User: The target is a jacalin-type lectin domain-containing protein from Rhizophagus.

Target sequence: MIFIGLTQSVSLNKRQGYEICYADFANGVDGSFQFADSEGPFKLKKRSIRHRVYGQFTRGFEKDTNIKNYEFFIITKKGRKVDFTKDFKENVKIFPSGGTTPFQNDYKNDDHSVNNIIGGKFFVKHKGKKLASSLIKRI

Starting binder: MRRAIRRRLRQFERRLGRALRRGDPIAFRAISDAAAILLRILEFDIRNRGASPRSRRRLRHLQDRFDRIDRRFERRIERAAA

Co-folded model of the target and the binder:
Amino acid sequence: MIFIGLTQSVSLNKRQGYEICYADFANGVDGSFQFADSEGPFKLKKRSIRHRVYGQFTRGFEKDTNIKNYEFFIITKKGRKVDFTKDFKENVKIFPSGGTTPFQNDYKNDDHSVNNIIGGKFFVKHKGKKLASSLIKRI
Amino acid sequence: MRRAIRRRLRQFERRLGRALRRGDPIAFRAISDAAAILLRILEFDIRNRGASPRSRRRLRHLQDRFDRIDRRFERRIERAAA
Repeated sequence: MIFIGLTQSVSLNKRQGYEICYADFANGVDGSFQFADSEGPFKLKKRSIRHRVYGQFTRGFEKDTNIKNYEFFIITKKGRKVDFTKDFKENVKIFPSGGTTPFQNDYKNDDHSVNNIIGGKFFVKHKGKKLASSLIKRI
Repeated sequence: MRRAIRRRLRQFERRLGRALRRGDPIAFRAISDAAAILLRILEFDIRNRGASPRSRRRLRHLQDRFDRIDRRFERRIERAAA
């Protein structure tokens, strides 16, 4: 009985769909980021949509390998800031070659949803100055 | 959605080819990992939202293509280290 109800709930959430958008960087820094709203194979007991991000910069950080001097955030179409800086500082290292280790995180807050961020811009700042930006596109 | 994912995977395949020719292991790994994530999403969608024989065949073809590209890269790394 309970498993039947859970199966129906999962089916309804899949009908809300996978939403995917991305940001490709090719000026100032190189890298690619994908953002996906999905219930992945590791969903928790409580049903919820996960706002997943995965990406990596492959060059552009050669001049300063201290991640603490960088900011990473999205400005949405409505002008709202969705900030990833703390998570980058905690989880990402910059190689001397100028690329980084991967960034991966799951967010529950709808501020991170594909619907909220699509059409916005993903910014990288270095010591308060814009290093790069990329338009967030529907896949 | 599936068509859009396949289109992006083709973009990644081209970028993997460029990274392989340049001998750029950081770019190759980053793009390969990104492609693997999209392949998992496509697989999950096919399993849970109604598969067709065509969809399953396309997924297998894409998985095989990326596996071959990964093996080419591994061979290149081995030769460079020798």

Advisor: All structures and outcomes here come from computational predictions, not from experiments.

User: What does the first step, M1R+R49A, do?

Advisor: Predicted binding is weaker, so the starting design remains the reference. Binder Met1 packs against target Tyr18, and Arg49, on helix 2, against target Lys14. The variant cannot be placed reliably, and neither mutation can be blamed alone.

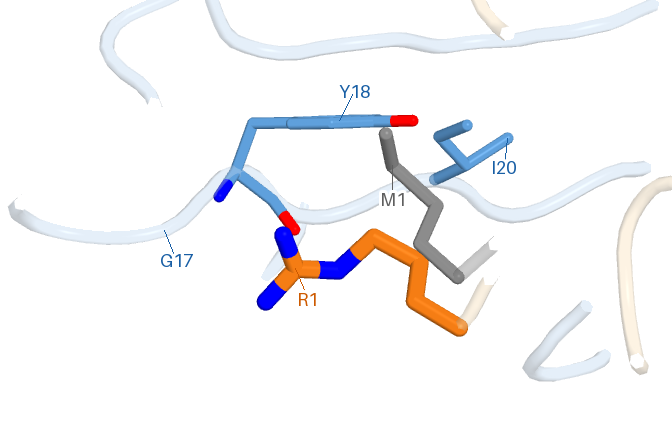
M1R near target Gly17, Tyr18 and Ile20, with the old side chain gray, the new one orange and target residues blue. In every panel, a dashed line is a polar contact in that particular model; a bond that most other predictions lack is treated as absent in the text.

User: What about I41V?

Advisor: This variant is predicted to bind more weakly and is dropped. Ile41, on helix 2, rests against target Tyr18 and Ile20. Valine is one carbon shorter and may underfill that hydrophobic patch, though its position is uncertain.

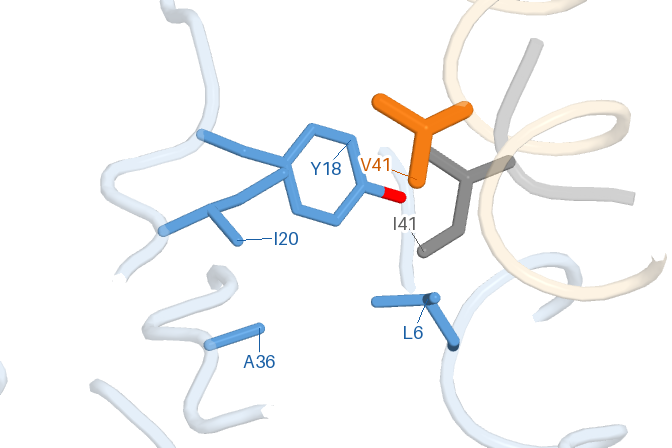
I41V with target Leu6, Tyr18, Ile20 and Ala36.

User: And A27P+A34G?

Advisor: Predicted binding weakens, and the pair is discarded. Binder Ala27 touches target Thr58, while Ala34 grazes target Gln34 and Tyr54. No dependable pose emerges. Proline and glycine can each destabilize a helix, so either might disturb helix 2.

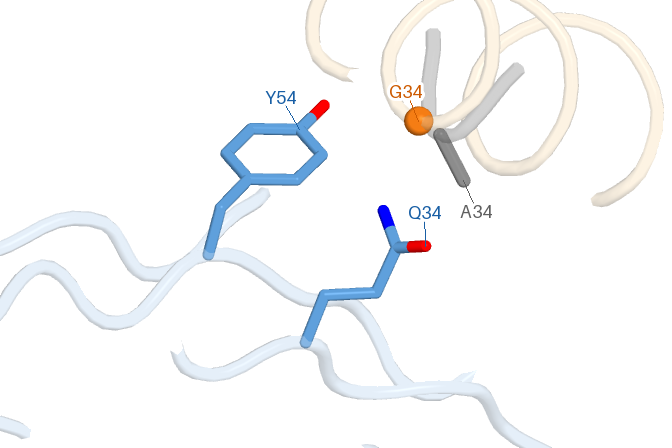
A34G beside target Gln34 and Tyr54.

User: How does F12V fare?

Advisor: Predicted binding is much weaker, so Phe12 stays. Its ring extends from helix 1 onto target Gln34. The variant has no trustworthy placement, but valine probably cannot reach as far, and it also suits helices less well.

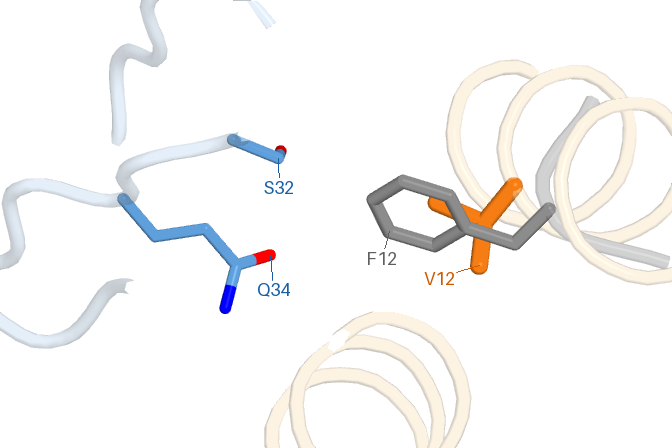
F12V near target Ser32 and Gln34.

User: What happens with I5M?

Advisor: It is predicted to bind more weakly and is set aside. Ile5, early in helix 1, only brushes target Ile20 and Ile139. Such light contact does not explain the loss, and the methionine variant's docking is unclear.

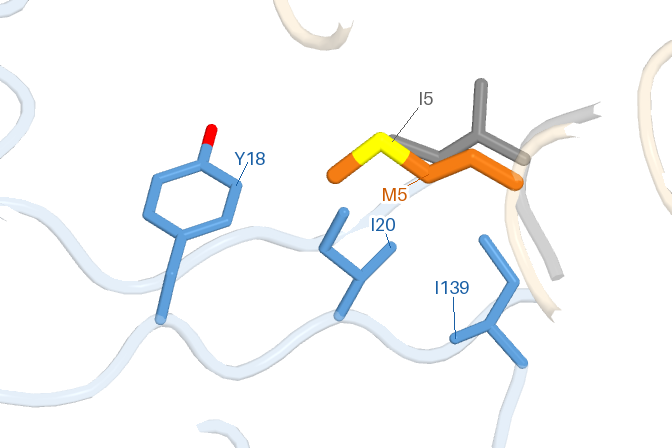
I5M with target Tyr18, Ile20 and Ile139.

User: What about A30M?

Advisor: Predicted binding is weaker, so Ala30 is kept. Its methyl group on helix 2 sits against target Gln56. Methionine may be too long for that space, although there is no reliable pose to confirm a clash.

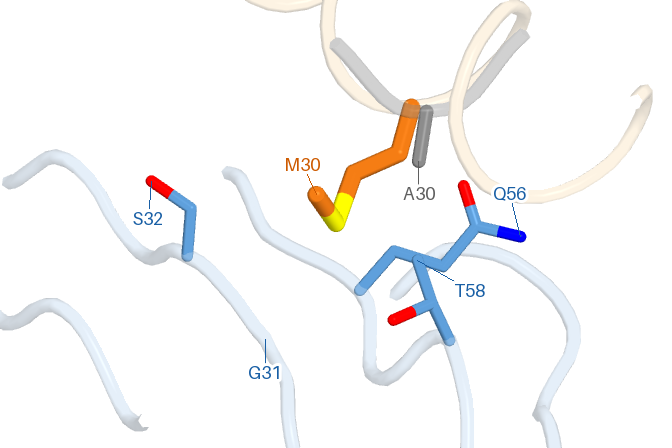
A30M among target Gly31, Ser32, Gln56 and Thr58.

User: And R15D+A34F?

Advisor: Predicted binding is about the same, and the reference stands. On helix 1, Arg15 forms a salt bridge with target Asp24 and a hydrogen bond with Ser32; aspartate keeps neither. Binder Phe34 packs against target Ser32, Tyr54 and Gly55, and binder Arg8 now bonds to Ser32. Gains may offset losses.

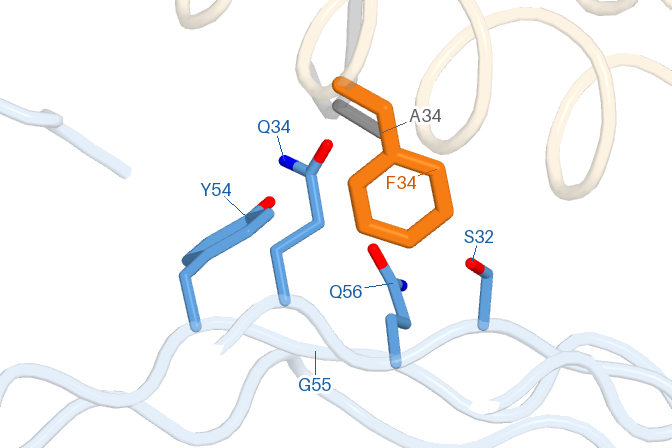
A34F with target Ser32, Gln34, Tyr54, Gly55 and Gln56.

User: What does I37F do?

Advisor: Predicted binding is stronger, and this becomes the reference. From helix 2, Ile37 packs against target Tyr54, whereas phenylalanine also covers Gln34, Ala36 and Arg52. The broad ring probably fills this strand surface better. Other contacts rearrange: binder Ile41 trades target Tyr18 for Ala36, and Arg8 replaces Arg15 in bonding to target Ser32.

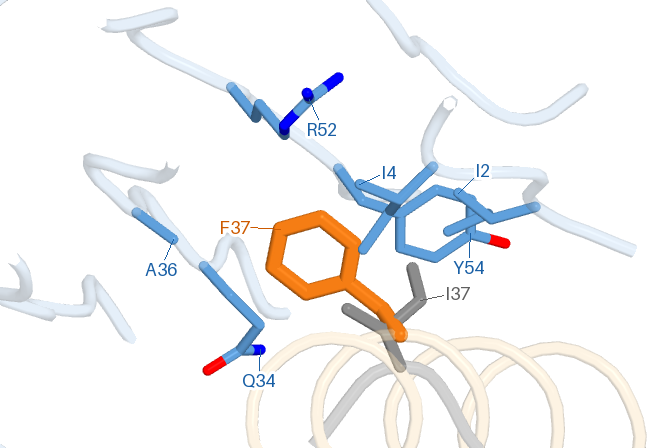
I37F with target Ile2, Ile4, Gln34, Ala36, Arg52 and Tyr54.

User: How about I5P?

Advisor: The design is predicted to bind more tightly, so Pro5 joins Phe37 in the reference. Ile5 now packs against target Ile20, while proline only skims Tyr18 and Ile139. Binder Arg2 replaces Met1 against target Tyr18, and the backbone of binder Ala34 bonds to target Gln34. Proline is often tolerated near a helix's start and may reposition the binder's tip, which methionine might not do.

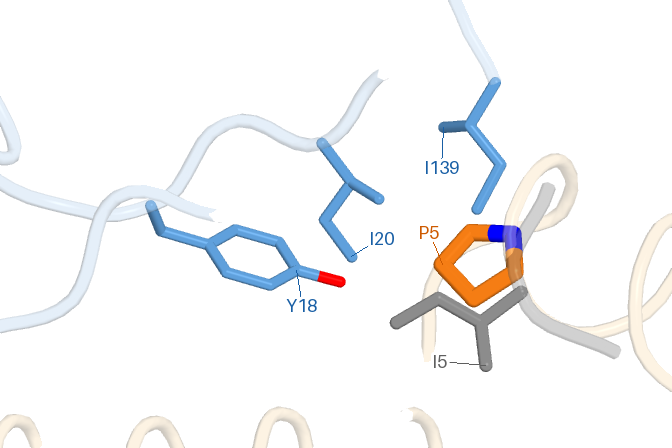
I5P near target Tyr18, Ile20 and Ile139.

User: What follows from F44Y?

Advisor: Predicted binding barely changes, so Phe44 stays. It lies on helix 2, lightly touching target Ser38 and Arg52. Tyrosine packs against Arg52, but its added hydroxyl brings no evident benefit.

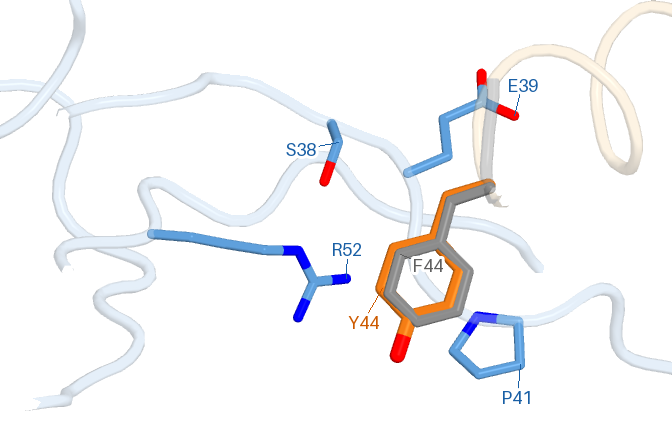
F44Y beside target Ser38, Glu39, Pro41 and Arg52.

User: And R8Y?

Advisor: This variant is predicted to bind far more weakly and is dropped. Arg8, on helix 1, lies against target Tyr22 and Ile139, forms a salt bridge with Asp24 and hydrogen-bonds to Gln34. Tyrosine offers bulk without positive charge, and the complex becomes uncertain.

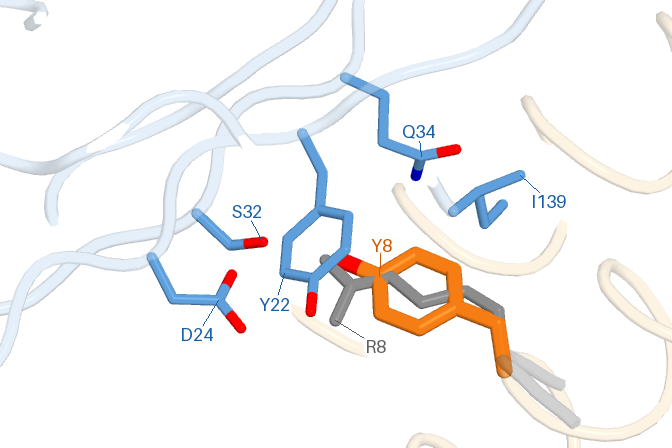
R8Y with target Tyr22, Asp24, Ser32, Gln34 and Ile139.

User: What about R8N?

Advisor: Predicted binding is again much weaker, so Arg8 remains. Asparagine can hydrogen-bond, but it is short and neutral, and no convincing pose results. Both replacements suggest that this site needs arginine's combination of reach and charge to engage target Asp24.

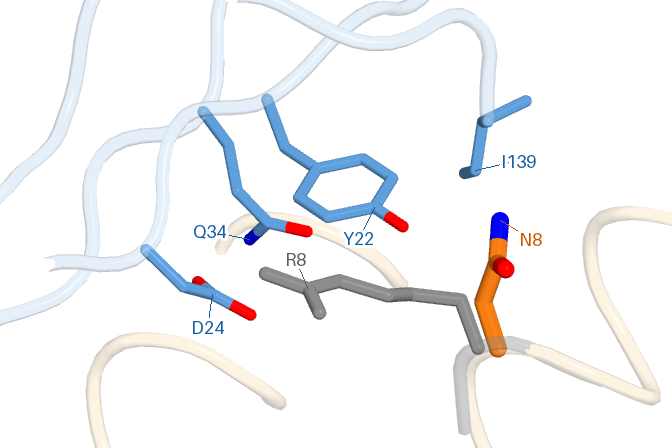
R8N, laid onto the earlier design's pose, with target Tyr22, Asp24, Gln34 and Ile139.

User: How does I41L fare?

Advisor: It is predicted to bind more weakly, leaving the reference unchanged. Ile41 here contacts target Tyr18, Ile20 and Ala36, and leucine loses Tyr18. The binder shifts, and its Arg8 no longer bonds to target Gln34. Taken with the valine result, this suggests that both length and branching matter.

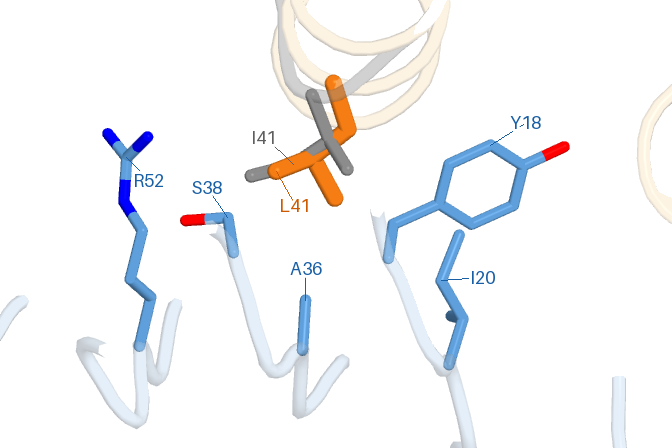
I41L with target Tyr18, Ile20, Ala36, Ser38 and Arg52.

User: What does I26L+D33G do?

Advisor: Predicted binding is stronger, and both mutations enter the reference. On helix 2, Leu26 keeps isoleucine's contact with target Thr58 and adds Phe95. Asp33 packs against target Tyr54, which glycine hardly reaches. Binder Arg8 gains a hydrogen bond to target Ser32 and Asn48 one to the Glu39 backbone, while Arg15 loses its bonds to Asp24 and Ser32. Extra hydrophobic packing or removal of the aspartate could help, but their effects cannot be separated.

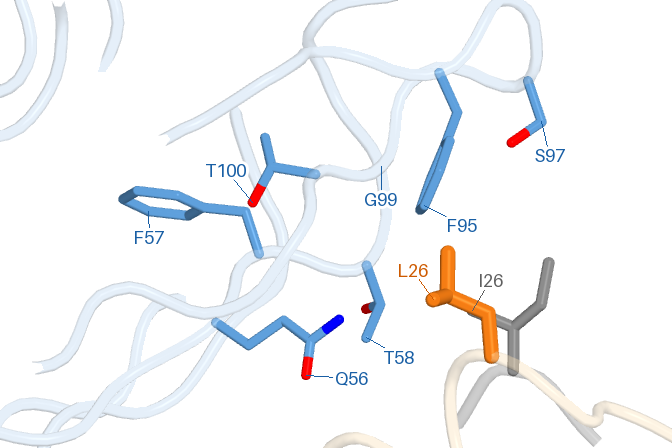
I26L with target Gln56, Phe57, Thr58, Phe95, Ser97, Gly99 and Thr100.

User: And R49N?

Advisor: Predicted binding holds about level, so the mutation is not adopted. Arg49 now only grazes target Lys14 and Gly17, and asparagine just brushes Tyr18, suggesting a peripheral position. Binder Asn48 loses its bond to the target Glu39 backbone at little apparent cost.

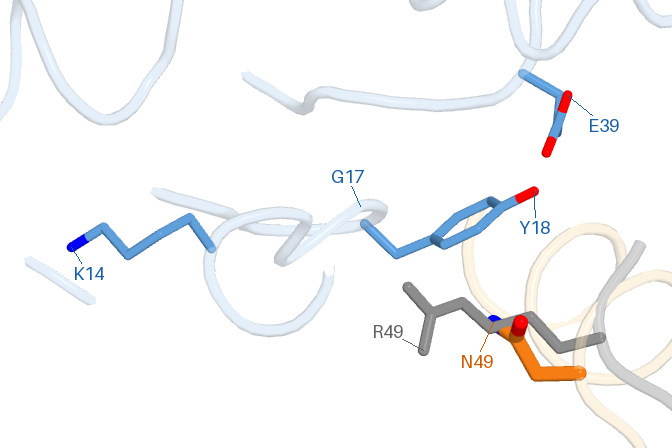
R49N near target Lys14, Gly17, Tyr18 and Glu39.

User: What about A34S?

Advisor: There is little change in predicted binding, and Ala34 stays. Alanine and serine both make glancing contact with target Gln34 and Tyr54, and serine also skims Ser32. Its hydroxyl finds no steady partner.

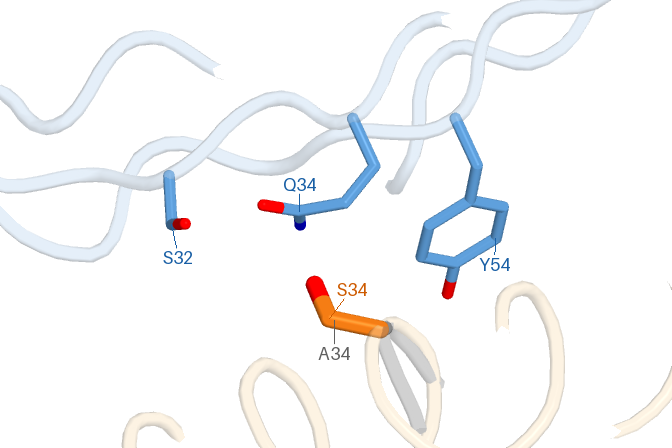
A34S beside target Ser32, Gln34 and Tyr54.

User: What happens with R76Q?

Advisor: Predicted binding is essentially unchanged, so the reference stands. At this helix 3 position, neither arginine nor glutamine has lasting contact with the target. Binder Asn48 again loses its bond to the target Glu39 backbone, with no obvious link to the mutation.

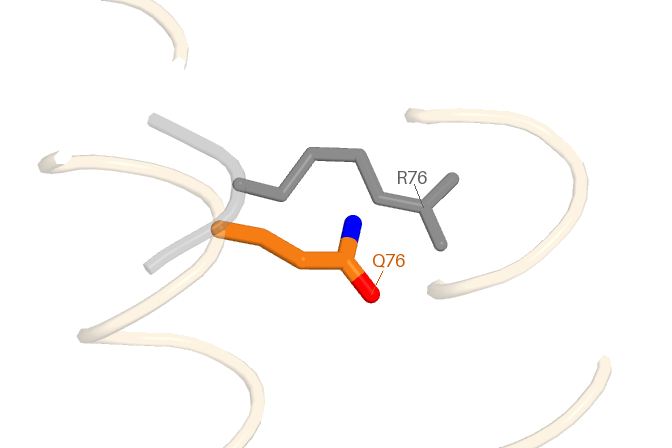
R76Q, with no target residue close enough to be drawn.

User: Which design is best overall, and what does this target want?

Advisor: The best design carries I5P+I26L+D33G+I37F. It is predicted to bind much more tightly than the start, with a confidently modelled interface.

Final binder: MRRAPRRRLRQFERRLGRALRRGDPLAFRAISGAAAFLLRILEFDIRNRGASPRSRRRLRHLQDRFDRIDRRFERRIERAAA

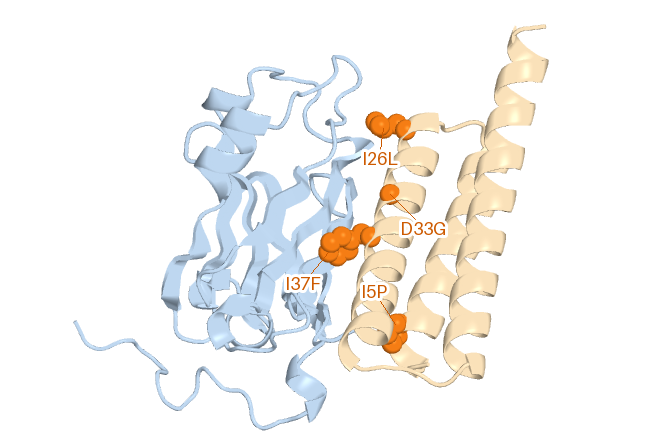
The final complex, with the target pale blue, the binder pale orange and side chains that differ from the start as orange spheres.

On binder helix 1, the predictions favor arginine at position 8, lying against target Tyr22 and Ile139 and bonding to Asp24, Ser32 and Gln34. They also favor phenylalanine at 12 against target Gln34, and proline at 5 near the helix's start.

On helix 2, they favor an aromatic ring at 37 across target Gln34, Ala36, Arg52, Val53 and Tyr54, isoleucine at 41 against Ile20 and Ala36, and a small residue at 30 beside Gln56. Leucine at 26, reaching target Thr58 and Phe95, is favored together with glycine at 33. Binder positions 44, 49 and 76 tolerate the replacements tried, as does 34 with serine.

The predictions argue against removing Arg8's reach and charge, shrinking Phe12, enlarging Ala30, reshaping Ile41 or combining Pro27 with Gly34.